Substitutions in a minibinder against lumazine synthase

The starting design was a 70-residue minibinder that lay with two helices against its target, 6,7-dimethyl-8-ribityllumazine synthase. All structures and binding outcomes here came from computed models of the complex, and none was measured.

Target sequence: MTTLGLVVAEFNRPITEQMEQEALEAAQAAGAEVYETVRVPGAYDAPLAADRLARLEAVDAVAVIGTVITGDTDHDQVITDATAQRLSDVSLERDTPVTLGVTGPGMSAAEARERVENAGKAVDGALDLVDQLPDPVSDAASDSEPDPDSDS

Starting design: SAEQAGLTPLEKRLFRILKTQLRNFYDNRVDLFKRENPDASPAAIAAEEARQDREIVAFVRRKIAEFRAR

Backbone model:
């Protein structure tokens, strides 16, 4: 049974509430449990929450949910890029899948509402990665290459 | 496979994991391009898709290199 941590960035809350429901429904449909949900103000706050969840022994993967609604500023792009970099660092440091289910930047509120199902895709992606990962404790399966040159 | 050139077996696994984790994020950038450029030709869209793929590959390889240095 796969156990998830969920981070919900609450900026644009009515939309992120819908995204959270999509994420919970996707986990339930897959038979996964959400061990803990951590709420943060915005997407750039997510890396700390994801790190805390990924440190928990019970958590197999983390999905990060949020939306960035913006005009045409470079500021939102820089913030979302930095968030993606920090979450990749968390994933590597904790040896734990961390999927980024944040929509935007550059969306109107109406467009973001049309994409709330992307939260469920992030959950499905996290579950798929857990299923495909070898058990890190089981060791020497490294003799059988995990990706034998894309012709497997 | 060229994307993974020079990586150890462990690093190839990390590459696939990171690229998968970030796929949706970079696909959103292609969607933004389409919305900002509604008259874009199929060729222009394909060029943007290729550009975003190169960016995600470069990003992932940089993260693996940083992790290797630790």
């Amino acid at each position: 049974m796969t156990t998830l941590g969920l981070v919900v960035a609450e900026f644009n809350r009515p939309i992120t509430e819908q995204m959270e429901q999509e994420a919970l429904e996707a986990a339930q449909a897959a038979g996964a449990e959400v061990y803990e949900t951590v709420r943060v103000p915005g997407a750039y706050d997510a890396p700390l929450a994801a790190d805390r969840l990924a440190r928990l022994e019970a958590v197999d993967a983390v999905a990060v949910i949020g939306t960035v609604i913006t005009g045409d500023t470079d500021h939102d792009q820089v913030i979302t890029d930095a968030t993606a970099q920090r979450l990749s660092d968390v994933s590597l440091e904790r040896d734990t899948p961390v999927t980024l289910g944040v929509t935007g930047p550059g969306m109107s509120a109406a467009e973001a509402r049309e994409r709330v199902e992307n939260a469920g895709k992030a959950v499905d992606g996290a579950l798929d990665l857990v299923d495909q990962l070898p058990d890190p404790v089981s060791d020497a399966a490294s003799d059988s290459e995990p990706d034998p040159d894309s012709d497997s | 496979s060229a994307e993974q050139a020079g990586l150890t077996p462990l690093e190839k696994r990390l590459f696939r994991i990171l690229k998968t984790q970030l796929r949706n994020f970079y696909d959103n950038r292609v969607d933004l391009f389409k919305r900002e450029n509604p008259d874009a030709s199929p060729a222009a869209i394909a060029a943007e898709e290729a550009r975003q793929d190169r960016e995600i590959v470069a990003f992932v390889r940089r993260k693996i290199a940083e992790f290797r240095a630790r």

The binder's first helix made most of the interface. Its L14 and L18 rested on target L92, I17 and T20 on target L129, and F25 on target T80, A84 and L100. Binder Q21 reached the target strand at V98 and T99, while N28, L32 and R35 followed the target loop beyond it. From the second helix, F59, K63 and F67 lined the target helix between Q85 and L92.

The R16I mutant was predicted to bind about as tightly as the start and was not kept. In the first helix, arginine had formed a salt bridge with target D147, whereas isoleucine found no steady partner. That charge pair on the target's tail appeared to be worth little.

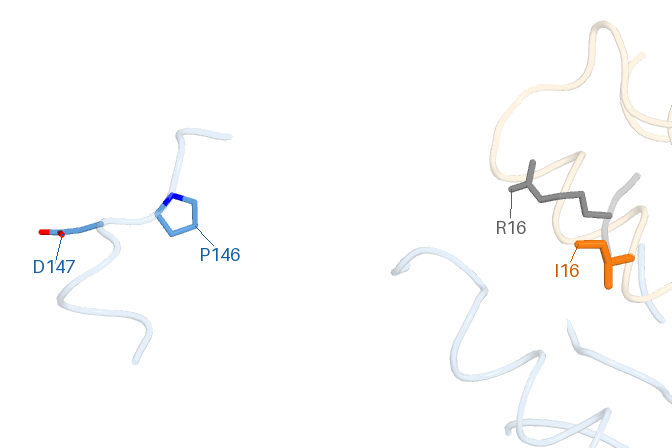
R16I near target P146 and D147, with the old side chain in gray, the new one in orange and target residues in blue. Here and below, any dashes link polar atoms that lie close in one sampled model; the description keeps to bonds found in a majority of the models.

Q21H came out behind in the prediction. Glutamine had hydrogen-bonded to target S91 and the V98 backbone at the center of the site. The mutant could not be placed reliably on the target, so there were no new contacts to interpret.

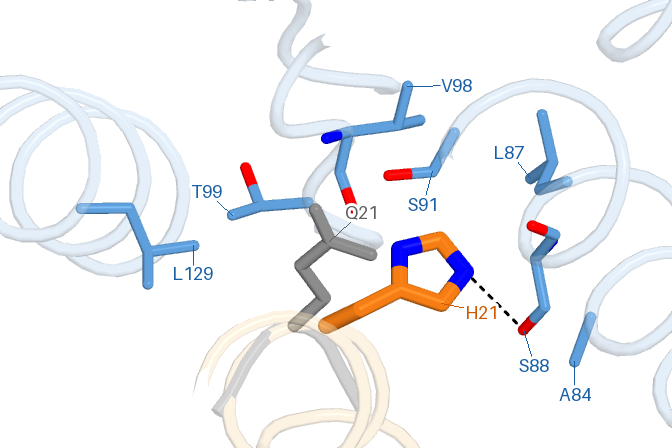
Q21H among target S88, S91, V98 and T99.

L14H was predicted to bind more tightly and became the working design. Histidine lay against target L92 as leucine had, while binder R16 lost its salt bridge and K63 lost some packing. The contacts did not explain the gain, though a polar ring may suit a spot near the acidic target D95.

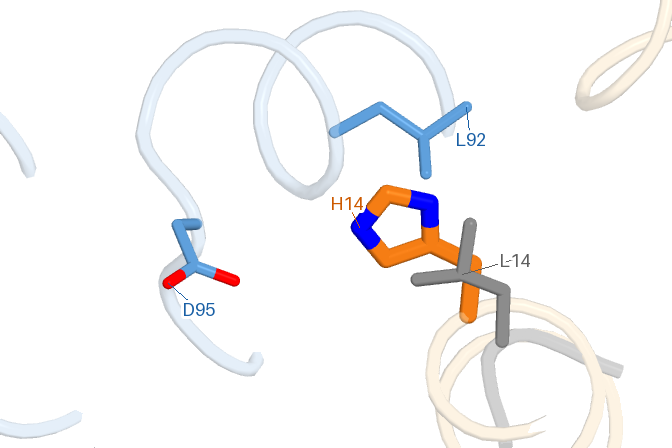
L14H beside target L92 and D95.

Together, R13L, Q21W and N28T were expected to hurt badly. Beforehand, binder R13 had paired with target D95, Q21 had bonded to the strand, and N28 to the backbone of target V102 and G104. No dependable arrangement emerged for the mutant. Lost polar contacts or tryptophan's bulk could have been responsible, but the effects could not be separated.

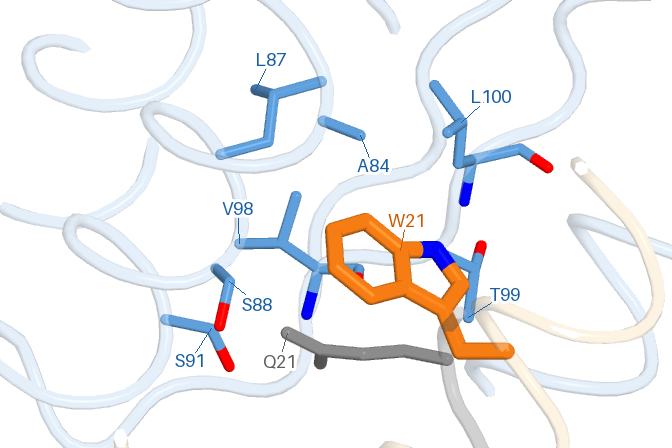
Q21W with target S88, S91, V98 and L100.

N24L came out ahead in the prediction and was carried forward. In the first helix, asparagine had only grazed target L100, but leucine settled against K121 and A122 on a target helix. A nonpolar side chain probably made better use of the surface offered by an alanine methyl group and the hydrocarbon stem of a lysine.

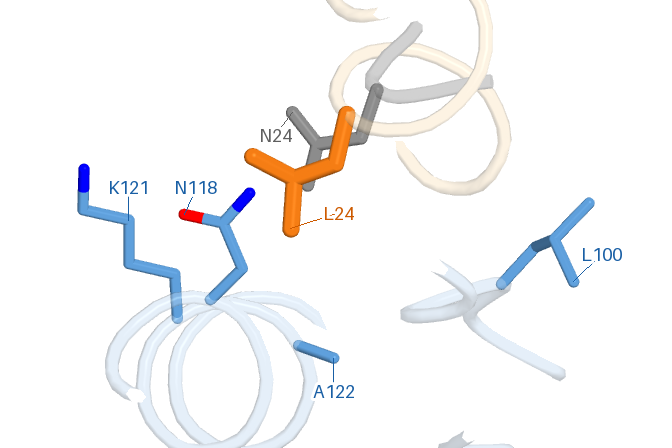
N24L near target L100, N118, K121 and A122.

The F67M mutant, altered near the end of the second helix, was predicted to bind more weakly. Phenylalanine had covered target L92 and E93, and methionine reached only L92. A flexible chain may have been a poorer cover for this surface than a flat ring, despite added packing by binder Q21 and K63.

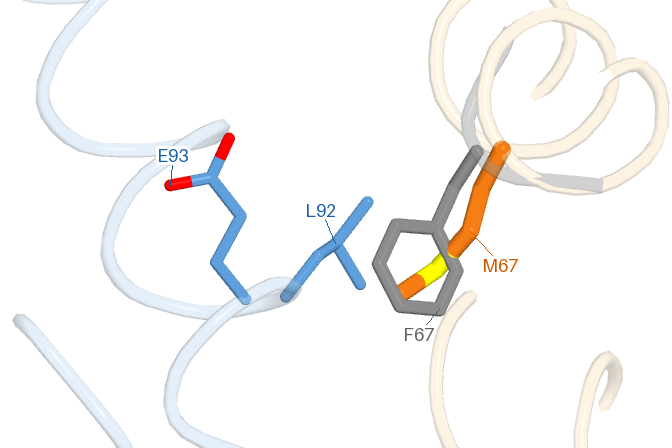
F67M against target L92 and E93.

Q21H, now in the design carrying H14 and L24, fell far behind in the prediction. Histidine kept the bond to the target V98 backbone, but bonded to S88 in place of S91, and the main-chain hydrogen bond with target L100 disappeared. Binder L32 and R35 also lost packing, suggesting that the ring disturbed how the helix sat.

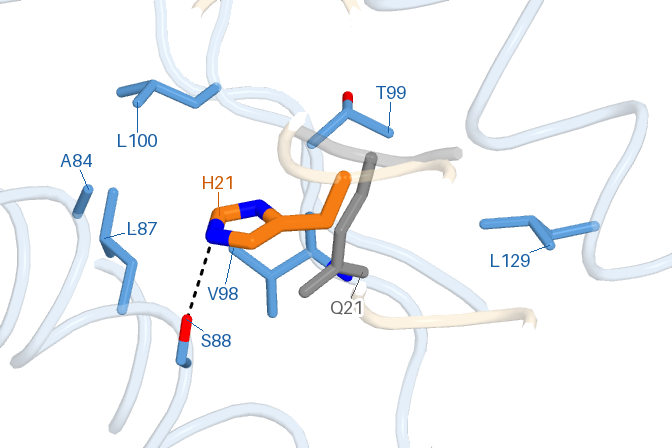
Q21H with target L87, S88, V98 and L100.

F25H was expected to help, and it joined the working design. Histidine preserved phenylalanine's packing against target T80, A84 and L100 and added a hydrogen bond to D81. A ring with a polar edge seemed to match this partly acidic patch. Farther along the helix, binder R35 traded its salt bridge with target E111 for contacts with P105 and G106.

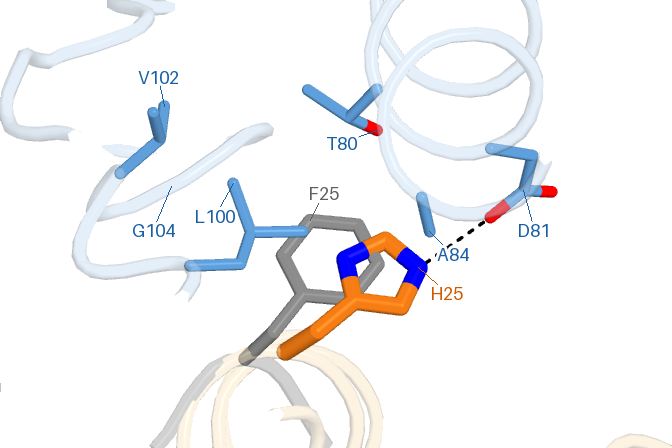
F25H among target T80, D81, A84 and L100.

With L24A, predicted binding was weaker. Leucine had rested on target A122, while alanine only brushed L100. Like the earlier comparison with asparagine, this suggested that position 24 needed a nonpolar side chain long enough to reach the target helix.

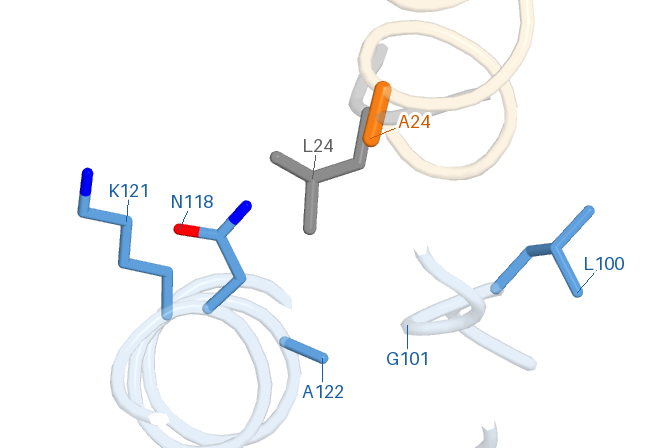
L24A near target L100, K121 and A122.

Q21I came out behind the working design in the prediction. Isoleucine retained the packing against target V98 and T99 and the main-chain bond with L100, but could not form glutamine's side-chain hydrogen bonds. A branched group that took up room beside the strand without satisfying its polar atoms may have been a poor exchange.

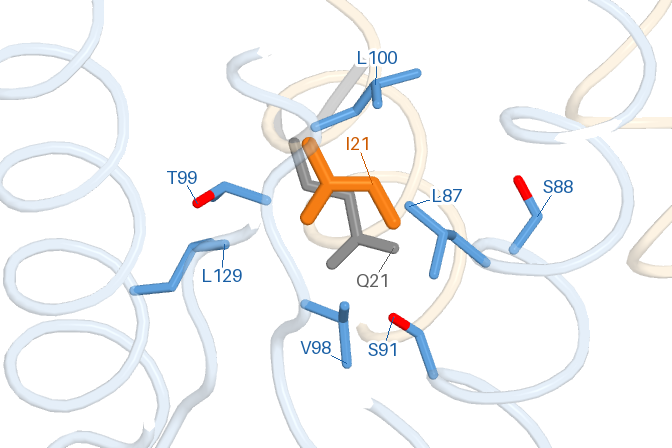
Q21I beside target S91, V98, T99 and L100.

The mutant combining L18V, N28R and F59S was predicted to bind more weakly. Valine still touched target S88 and L92, and serine replaced phenylalanine's packing against Q85 and S88 with a hydrogen bond to Q85. Arginine bonded to the target L100 backbone, giving up asparagine's bonds to V102 and G104, while binder Q21 lost its own bond with L100. Either thinner packing or the rearranged backbone contacts could have accounted for the decline.

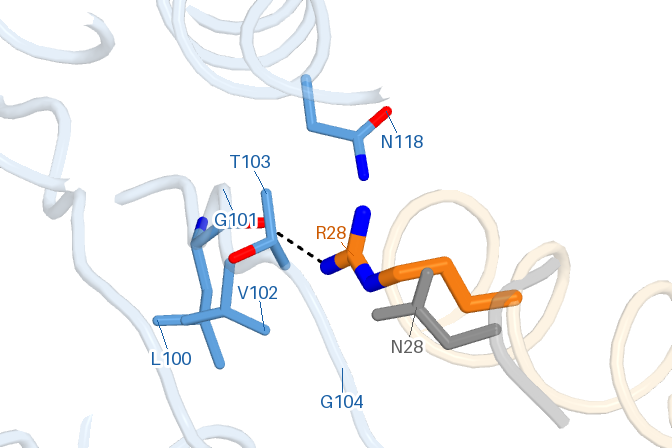
N28R along target L100 through G104.

Q21H was again expected to hurt badly, this time with H25 present. Histidine once more exchanged target S91 for S88, pressed against L87 and lost the main-chain bond with L100. The repeated pattern suggested that a ring here kept the binder's backbone from approaching the strand.

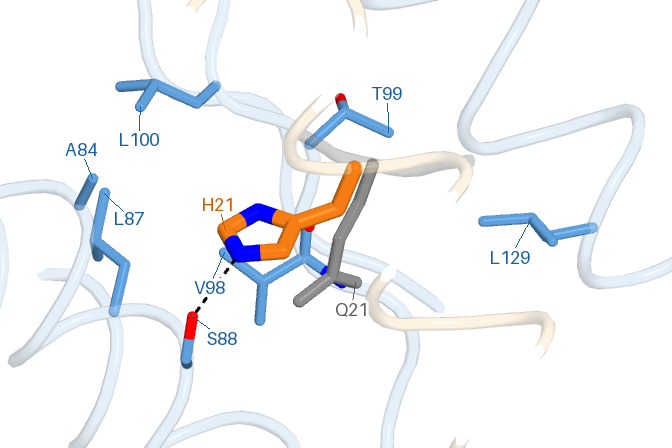
Q21H among target L87, S88, V98 and T99.

F67H left predicted binding essentially unchanged and was not adopted on its own. Histidine kept the contact with target L92 and lost the one with E93, just as methionine had. Since only methionine carried a penalty, ring shape seemed more important than reaching E93.

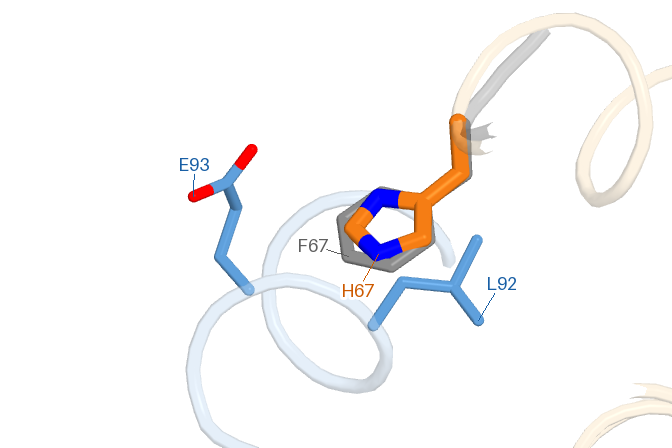
F67H beside target L92 and E93.

K12W came out behind in the prediction. Neither lysine nor tryptophan at this first-helix position held a steady contact with the target, so the interface offered no explanation.

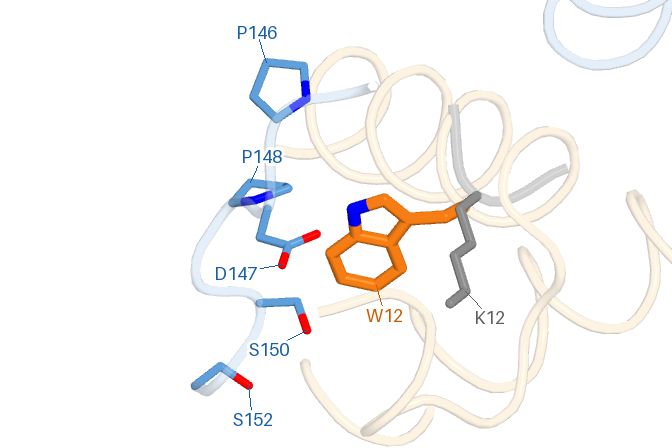
K12W with target P146, D147, P148, S150 and S152.

The combination of Q21G, K63M and F67H was predicted to bind more tightly, and all three entered the working design. Glycine gave up glutamine's side-chain contacts but kept the main-chain bond with target L100, and neighboring binder T20 gained packing against target G125. Methionine lay across target Q85, S88 and D89, where lysine had made a hydrogen bond and a salt bridge. Histidine again touched only L92. F67H had been neutral alone, so a closer approach at position 21 or better packing at 63 seemed the likelier cause, though neither was isolated.

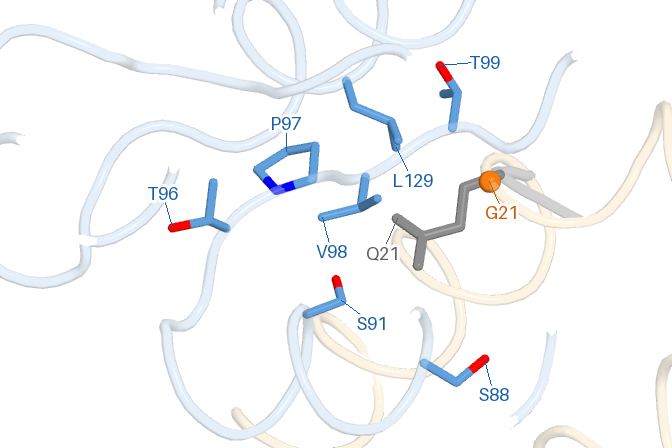
Q21G near target S91, P97, V98 and T99.

L22V came out level in the prediction, and leucine stayed. It had rested on target A84, whereas the shorter valine only skimmed A84 and S88. That contact was either minor or offset by gains elsewhere, including a salt bridge from binder R70 to target E93.

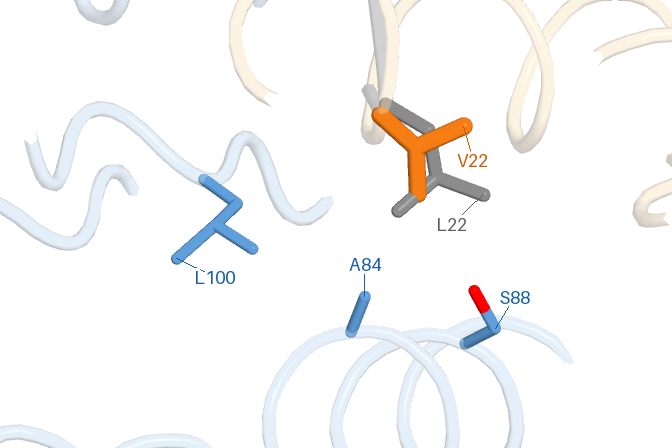
L22V with target A84, S88 and L100.

Made together, R16E, L18V and R29M were expected to hurt. Glutamate lost arginine's hydrogen bond to target Q132, and valine kept target L92 but no longer reached S88. Methionine touched target P105 in place of the salt bridge with D81, against which binder H25 also stopped packing. A looser hold on D81 was plausible, but no single substitution could be blamed.

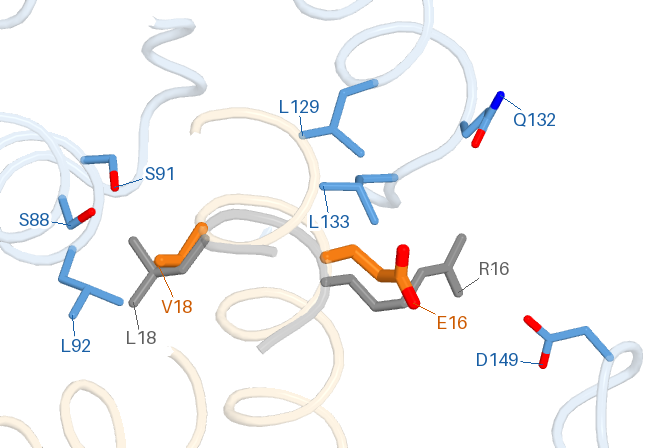
R16E and L18V near target S88, L92, L129, Q132 and L133.

H14Y was expected neither to help nor to hurt, so histidine was retained. In the working design, H14 lay on target L92 and by now also hydrogen-bonded to D95. Tyrosine kept only the packing. That bond thus looked dispensable, and histidine's earlier advantage over leucine may have come from having an aromatic ring.

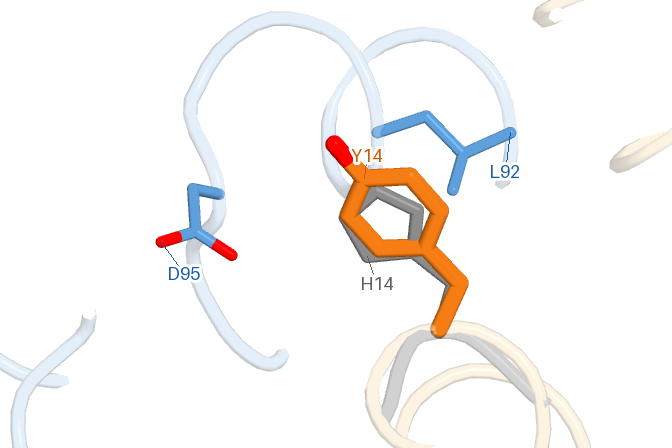
H14Y against target L92 and D95.

The best design carried L14H, Q21G, N24L, F25H, K63M and F67H. It came out far ahead of the start in the prediction, with a confidently modelled interface.

Final design: SAEQAGLTPLEKRHFRILKTGLRLHYDNRVDLFKRENPDASPAAIAAEEARQDREIVAFVRRMIAEHRAR

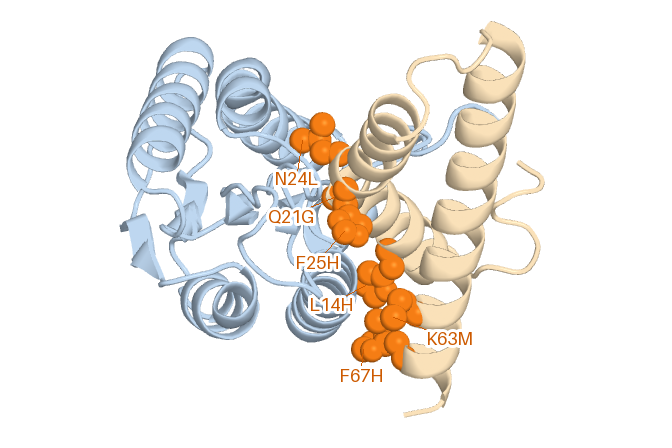
The whole final complex, with the target in pale blue, the binder in pale orange and side chains that differ from the start as orange spheres.

Overall, the predictions favored a first helix lying close along the target strand, with a main-chain hydrogen bond from binder position 21 to target L100. Glycine or glutamine fitted there, while histidine, isoleucine and a combination containing tryptophan fared worse. The clearest individual preferences were for leucine at 24 against target K121 and A122, histidine at 25 to combine packing with a bond to target D81, and histidine or tyrosine at 14 over target L92.

On the second helix, the predictions favored a ring over methionine at 67, and accepted methionine at 63 as part of a successful combination. Binder L18 and F59 against the target helix, N28 on the loop backbone and R29 opposite target D81 looked worth preserving, although they were changed only in groups. Isoleucine at 16 and valine at 22 made little difference. The models argued against rings or branching at 21, a short or polar side chain at 24, and tryptophan at 12.